The target is a pentapeptide repeat-containing protein from Nitrospirota.

Target sequence: MANDEHLSLLRQGISAWNAWREANPTVSPDLRQASLAGFNLHDANLTGANLQEADLTGVQASRVHLFSANLHKARLQDANLQDADLIGANLQLANLQHANLQGALLLLANLEGANLQAADLRRADLREANFARANLDGALMQDADLRGAIALGEPSSVESRS

Starting minibinder sequence: MKLDLPEIRSIMVKRIYTLIIYKGVDDVEELKKQIEEFAEKNYPEYKDEFKKEFDKFIEIIREYYPDDRFKFFRILFKQ

A model of the two together, with the target as the first chain:
Amino acid sequence: MANDEHLSLLRQGISAWNAWREANPTVSPDLRQASLAGFNLHDANLTGANLQEADLTGVQASRVHLFSANLHKARLQDANLQDADLIGANLQLANLQHANLQGALLLLANLEGANLQAADLRRADLREANFARANLDGALMQDADLRGAIALGEPSSVESRS
Amino acid sequence: MKLDLPEIRSIMVKRIYTLIIYKGVDDVEELKKQIEEFAEKNYPEYKDEFKKEFDKFIEIIREYYPDDRFKFFRILFKQ
């Protein structure tokens, strides 16, 4: 359950949110199960935030900062995450269907069991990312950097085959 | 307690976050030292894996310095 004060601050807009983050650098945002569908989160500082099971469907979140964030089971269908920082993010079981992840930084991200069907991962940095049991059907991956990615391309009933 | 590679990486990244944000660590060598000490204390069977994964992480994020998407890491490379 999200912290009501944190959610209220985020609803005031990204400039206010980011100013609050700079003033309170040791507070960890608690946005669990938050209803954020369609929000403008461009450039938002969500580093280290707990967004477990949040509804982020269709968010406009280009260049969002999600370093080390917990997005376990988050709903991110149709999200714009272009150029997002998702380094080390927990995206286990997240729904990223049709998400725009072009140029996103997904270094060390955990995408285990994530649904990436038809996601746009072109030019993404996916070095060392975990794709175990991820659904990549129809994903666009041109120019993605996949060095060291785990479980990518396994002959599998669950991942890289359609 | 057996850890696979994704678990080691998740633990490491969360510890890096904690050290930068809560402990004020602002130097790569100090961060490395504290990650190694953390691993030796809490996951001694995996200390070499933590060292290896930390070195990979630093090499990669250094490639992006001073990219605006990496602004939260700038303190580690001291502009």

All structures and binding effects here are computed predictions, plausible but never measured.

## Trial 1: V13E/E63Y

Bottom line on V13E/E63Y: much poorer predicted binding. In the starting binder, V13 on helix 1 rests against target F67, S68 and G88, while E63 on helix 3 forms a salt bridge with target R127. The variant has no reliable pose, but burying a charge and removing an ion pair could both hurt.

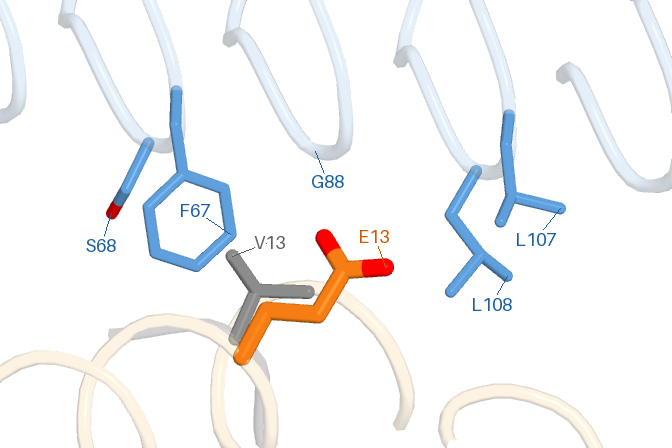
V13E overlaid on the earlier pose, with the old side chain gray, the new one orange, and target residues including F67, S68 and G88 blue. Here and below, any dashes link polar atoms that lie close in one sampled model; the text counts only contacts that most of the models share.

## Trial 2: R9N/I16L/I61F

Predicted outcome for R9N/I16L/I61F: loss of affinity. Binder R9 on helix 1 lies against target L108 and pairs with target E128, whereas I16 and I61 only graze target F67 and L107, respectively. The variant's placement is uncertain, and no single swap can be blamed.

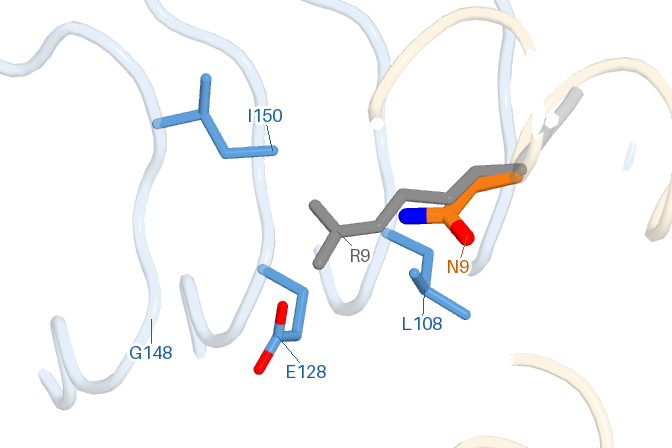
R9N near target L108, E128 and I150.

## Trial 3: K56N/Y64K

Modelled engagement of the target wanes sharply with K56N/Y64K. On binder helix 3, K56 pairs with target E128, and Y64 covers target L105 while hydrogen-bonding to target D125. No dependable pose emerges, perhaps because asparagine lacks the charge and lysine the ring that these contacts use.

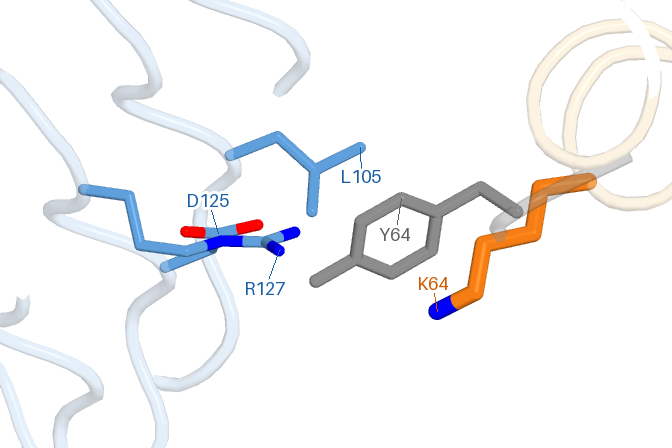
Y64K beside target L105, D125 and R127.

## Trial 4: I60M/I61L/F70L

I60M/I61L/F70L improves predicted binding. On helix 3, M60 keeps isoleucine's contacts with target L107 and R127 and also reaches target L108 and E128. The light contact at binder position 61 moves from target L107 to I87, while loop residue L70 keeps target L105 but leaves I87.

Elsewhere, binder E53 moves clear of the like-charged target E128, although F57 loses target L107 and R69 loses its salt bridge to target D83. Methionine's flexible reach may help, but its effect is not isolated. All three swaps carry forward into the best design so far.

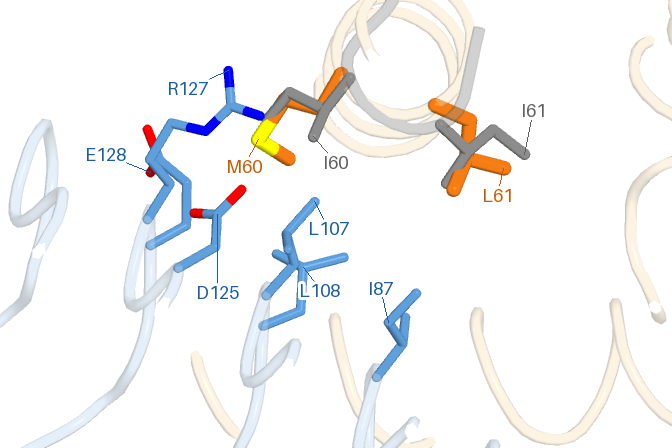
I60M/I61L among target I87, L107, L108, R127 and E128.

## Trial 5: V13Y/K14Y/F72Q

For V13Y/K14Y/F72Q, the prediction is a large loss of affinity. Before the swaps, binder K14 brushes target S68, and F72 on helix 4 leans on target N45 and H65. The variant cannot be placed reliably. Tyrosine may overfill valine's space beside target F67 and G88, and glutamine removes an aromatic surface.

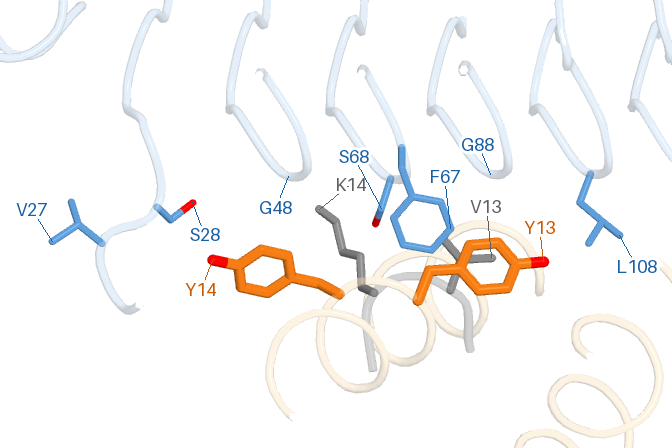
V13Y/K14Y near target F67, S68 and G88.

## Trial 6: L5Q/R9K/R69T

The L5Q/R9K/R69T variant is expected to engage the target far more weakly. Binder L5 offers a nonpolar partner to target I150, R9 hydrogen-bonds to the backbone of target E128, and loop residue R69 reaches target D83, L105 and the G103 backbone. More polar or shorter replacements could weaken all three sites, though there is no trustworthy pose to confirm it.

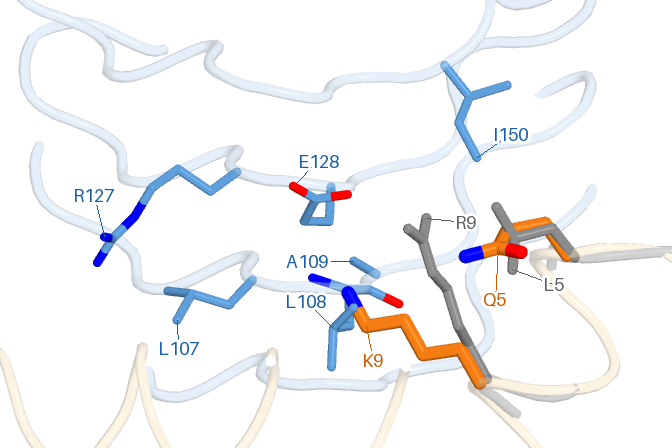
L5Q/R9K overlaid on the earlier pose, near target L108, E128 and I150.

## Trial 7: S10L/Y22I

Bottom line on S10L/Y22I: much poorer computed binding. On helix 1, S10 has no lasting target contact, and Y22 rests on target T26. The variant's pose is unresolved, and these sparse contacts do not explain so large a drop.

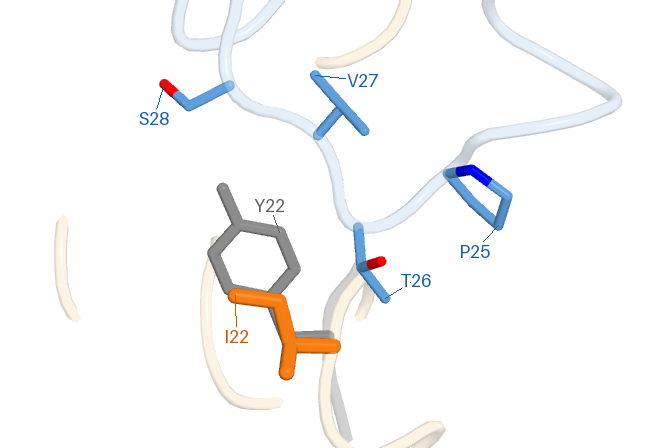
Y22I overlaid on the earlier pose, beside target P25 and T26.

## Trial 8: R9K/D68S

Predicted outcome for R9K/D68S: lower affinity. Binder K9 retains target L108 and the salt bridge to E128 but loses arginine's backbone hydrogen bond. In the binder loop, S68 gives up a faint contact with target H65.

Binder Y64 also loses its packing against target L105 and its hydrogen bond to D125. These losses may outweigh the gains, which include a salt bridge from binder E63 to target R147.

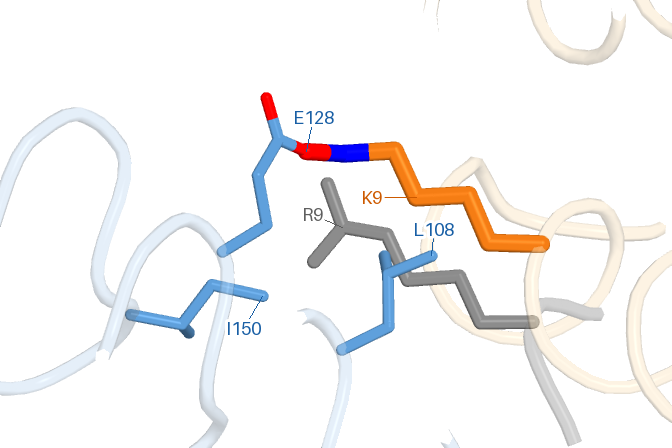
R9K beside target L108 and E128.

## Trial 9: V13A/Y22E/Y64F

Predicted engagement falls steeply with V13A/Y22E/Y64F. Alanine offers less surface to target F67, glutamate replaces the ring on target T26, and phenylalanine lacks the hydroxyl that bonds to target D125. Any of these could matter, as the variant has no reliable pose.

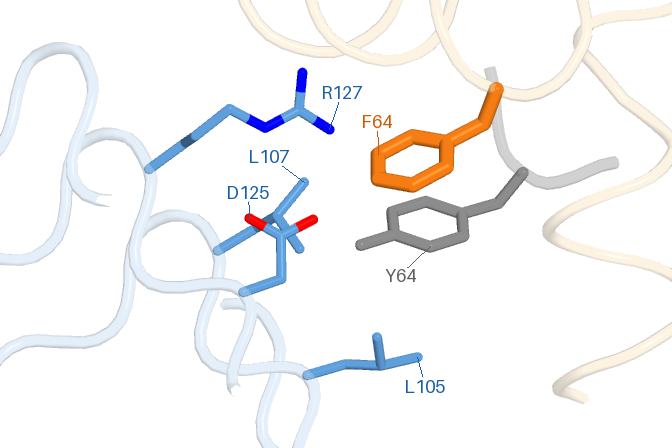
Y64F near target L105 and D125.

## Trial 10: P6V/L61P/K71A

P6V/L61P/K71A gives far poorer modelled binding. Beforehand, binder P6 meets target N130 and I150, L61 grazes target I87, and K71 on helix 4 lies against target H65. The new placement is uncertain. Proline may disrupt helix 3, in addition to any packing lost through the other swaps.

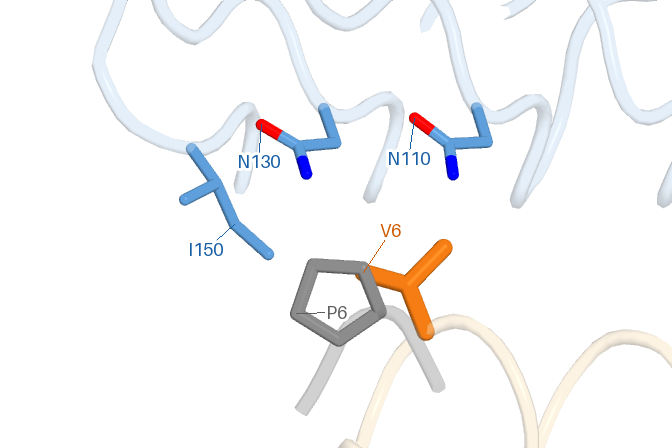
P6V beside target N110, N130 and I150.

## Trial 11: I16Q/I21N/E63R

For I16Q/I21N/E63R, the expected outcome is a large loss of affinity. The helix 1 isoleucines only skim target F67 and P25, while E63 pairs with target R127. Without a dependable pose, the causes are inferred: arginine may repel arginine, and the polar swaps may loosen the binder's own packing.

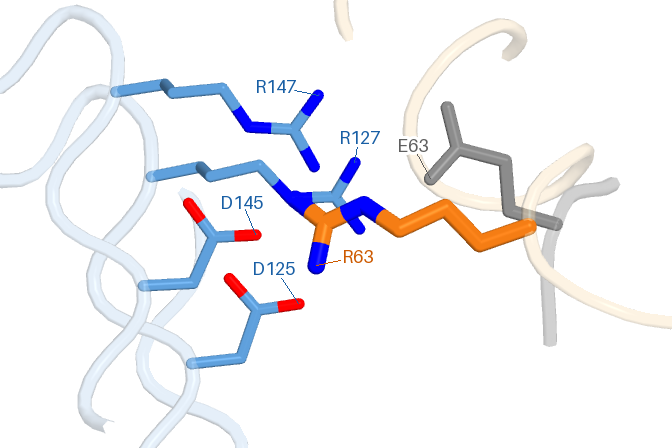
E63R overlaid on the earlier pose, near target D125, R127 and R147.

## Trial 12: R69K/K71L/F73W

Computed engagement wanes with R69K/K71L/F73W. The original loop and helix 4 residues together touch target D83, G103, L105, H65 and F67, but none of their replacements holds a steady contact. The binder shifts, and its L70 leaves target L105. This stretch may therefore help set the binding orientation.

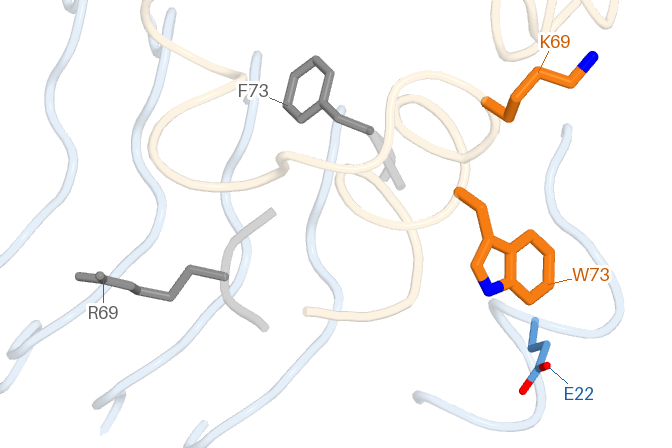
R69K/F73W with target E22, the old binder overlaid on the new pose.

## Trial 13: Y22I/K47L/D68P

Bottom line on Y22I/K47L/D68P: improved predicted binding. Binder I22 still rests on target T26, L47 on helix 3 still has no steady target contact, and P68 still brushes target H65. The contacts do not explain the gain, though proline might stiffen the loop.

Y22I also appears in trial 7, so that loss probably reflects S10L or the combination. All three swaps join the best design so far.

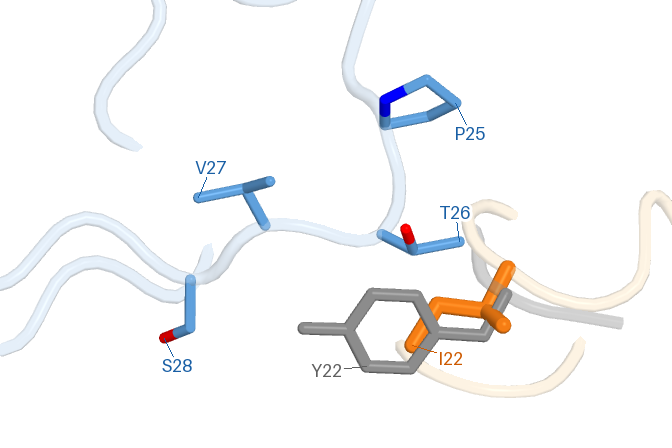
Y22I beside target P25, T26 and V27.

## Trial 14: F57L/L61F

Predicted outcome for F57L/L61F: a large loss of affinity. On helix 3, L57 keeps target L108 but releases target I87, which F61 now covers. On helix 4, F72 loses target T47 and F73 loses target I87. Moving the ring one helical turn appears to disturb the neighbouring packing.

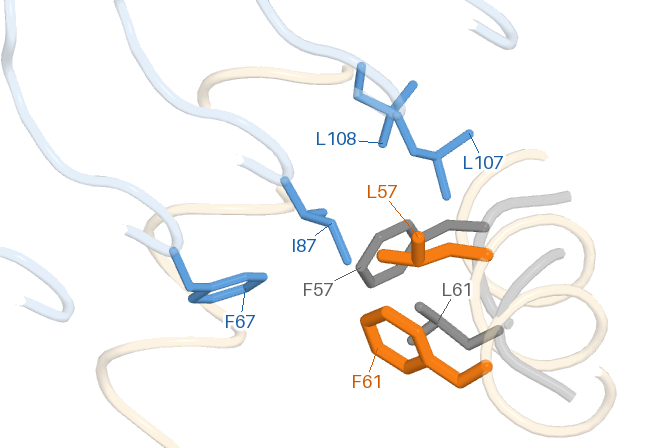
F57L/L61F among target F67, I87, L107 and L108.

## Trial 15: R69K/L70F

Modelled engagement weakens greatly with R69K/L70F. In the binder loop, K69 keeps the hydrogen bond to target G103 and gains a salt bridge to target D83, but leaves target L105. F70 touches target H65 as well as L105.

Meanwhile, binder K71 loses target H65, and F72 trades target N45 and T47 for F67. The new ion pair apparently cannot offset this rearranged packing.

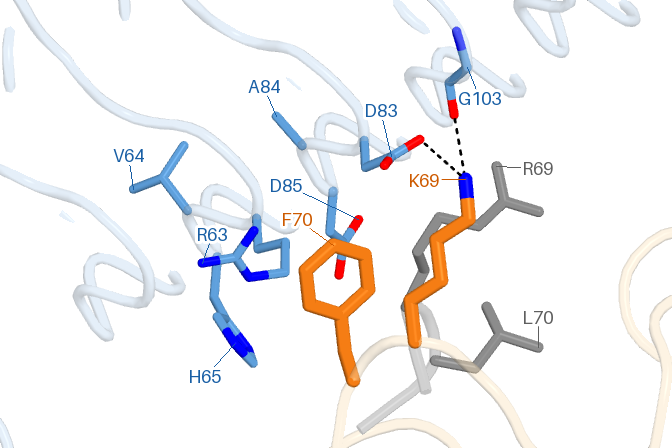
R69K/L70F near target H65, D83 and G103.

## Trial 16: R9N/I21V

R9N/I21V brings better predicted binding. On helix 1, N9 keeps target L108 while giving up the salt bridge and hydrogen bond to target E128. V21 lightly touches target F67 in addition to P25. Binder L5 regains target I150, and R69 recovers its salt bridge to target D83.

The smaller side chains may let the binder settle better. The loss in trial 2 thus probably depends on the accompanying swaps or the earlier background. Both swaps carry forward.

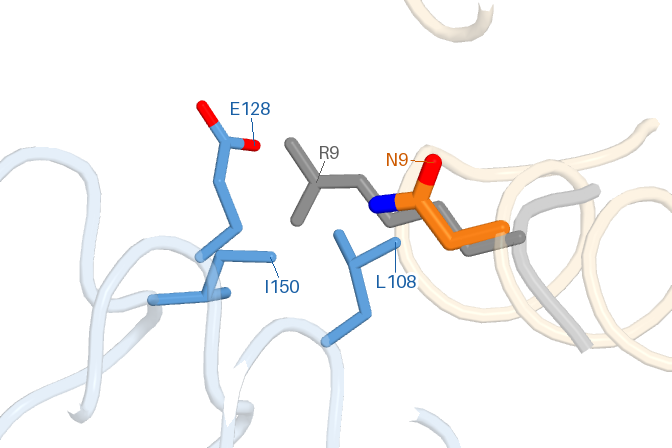
R9N beside target L108, E128 and I150.

## Trial 17: L5M/P6W/I22W

For L5M/P6W/I22W, the prediction is reduced affinity. Binder M5 loses target I150, while W6 keeps target N130 and I150 and adds N110. W22 stays on target T26 and adds a hydrogen bond to the backbone of target P25. Binder V13 loses target G88, suggesting that bulk at the ends of helix 1 may compromise the fit of its middle.

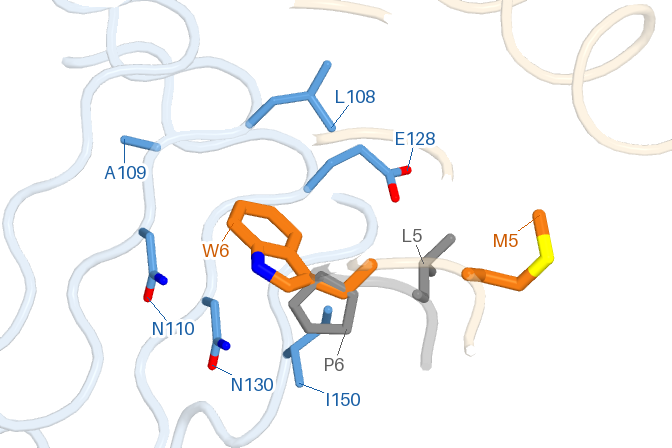
L5M/P6W near target N110, N130 and I150.

## The final design and what the target favors

The overall best design comes from trial 16. It carries R9N/I21V/Y22I/K47L/I60M/I61L/D68P/F70L, has a confidently modelled interface, and is predicted to bind far better than the start.

Final sequence: MKLDLPEINSIMVKRIYTLIVIKGVDDVEELKKQIEEFAEKNYPEYLDEFKKEFDKFIEMLREYYPDPRLKFFRILFKQ

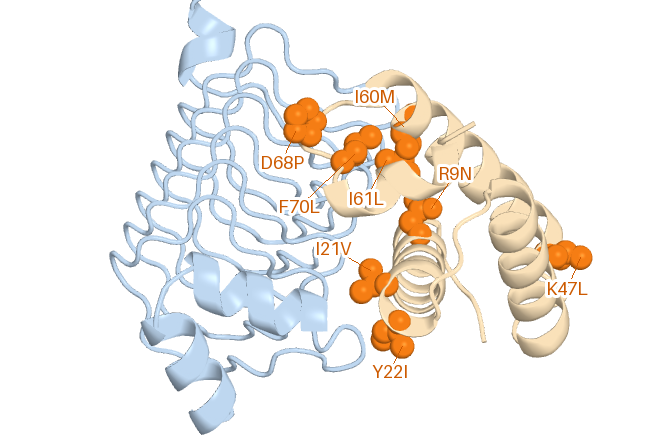
The final complex, with the target pale blue, the binder pale orange, and side chains that differ from the start as orange spheres.

The predictions favor closely fitted nonpolar side chains over target F67, I87, L107 and L108: compact V13, flexible M60, and aromatic Y17, F57 and F73 on the binder. Around them, binder L5 and P6 cover target I150, I22 meets target T26, and K71 and F72 hold target H65.

The favored polar contacts join acidic binder E63 to target R127, the Y64 hydroxyl to target D125, and the long, basic R69 to target D83 and G103. Binder K56 pairs with target E128, whereas position 9 can do without a charge.

Because every trial combines swaps, these preferences remain inferences. The predictions argue against changing valine's size or polarity at binder position 13, reversing the charge at 63, replacing Y64 or R69, putting proline or phenylalanine at 61, and adding bulk that gains local contacts at the expense of neighbouring packing.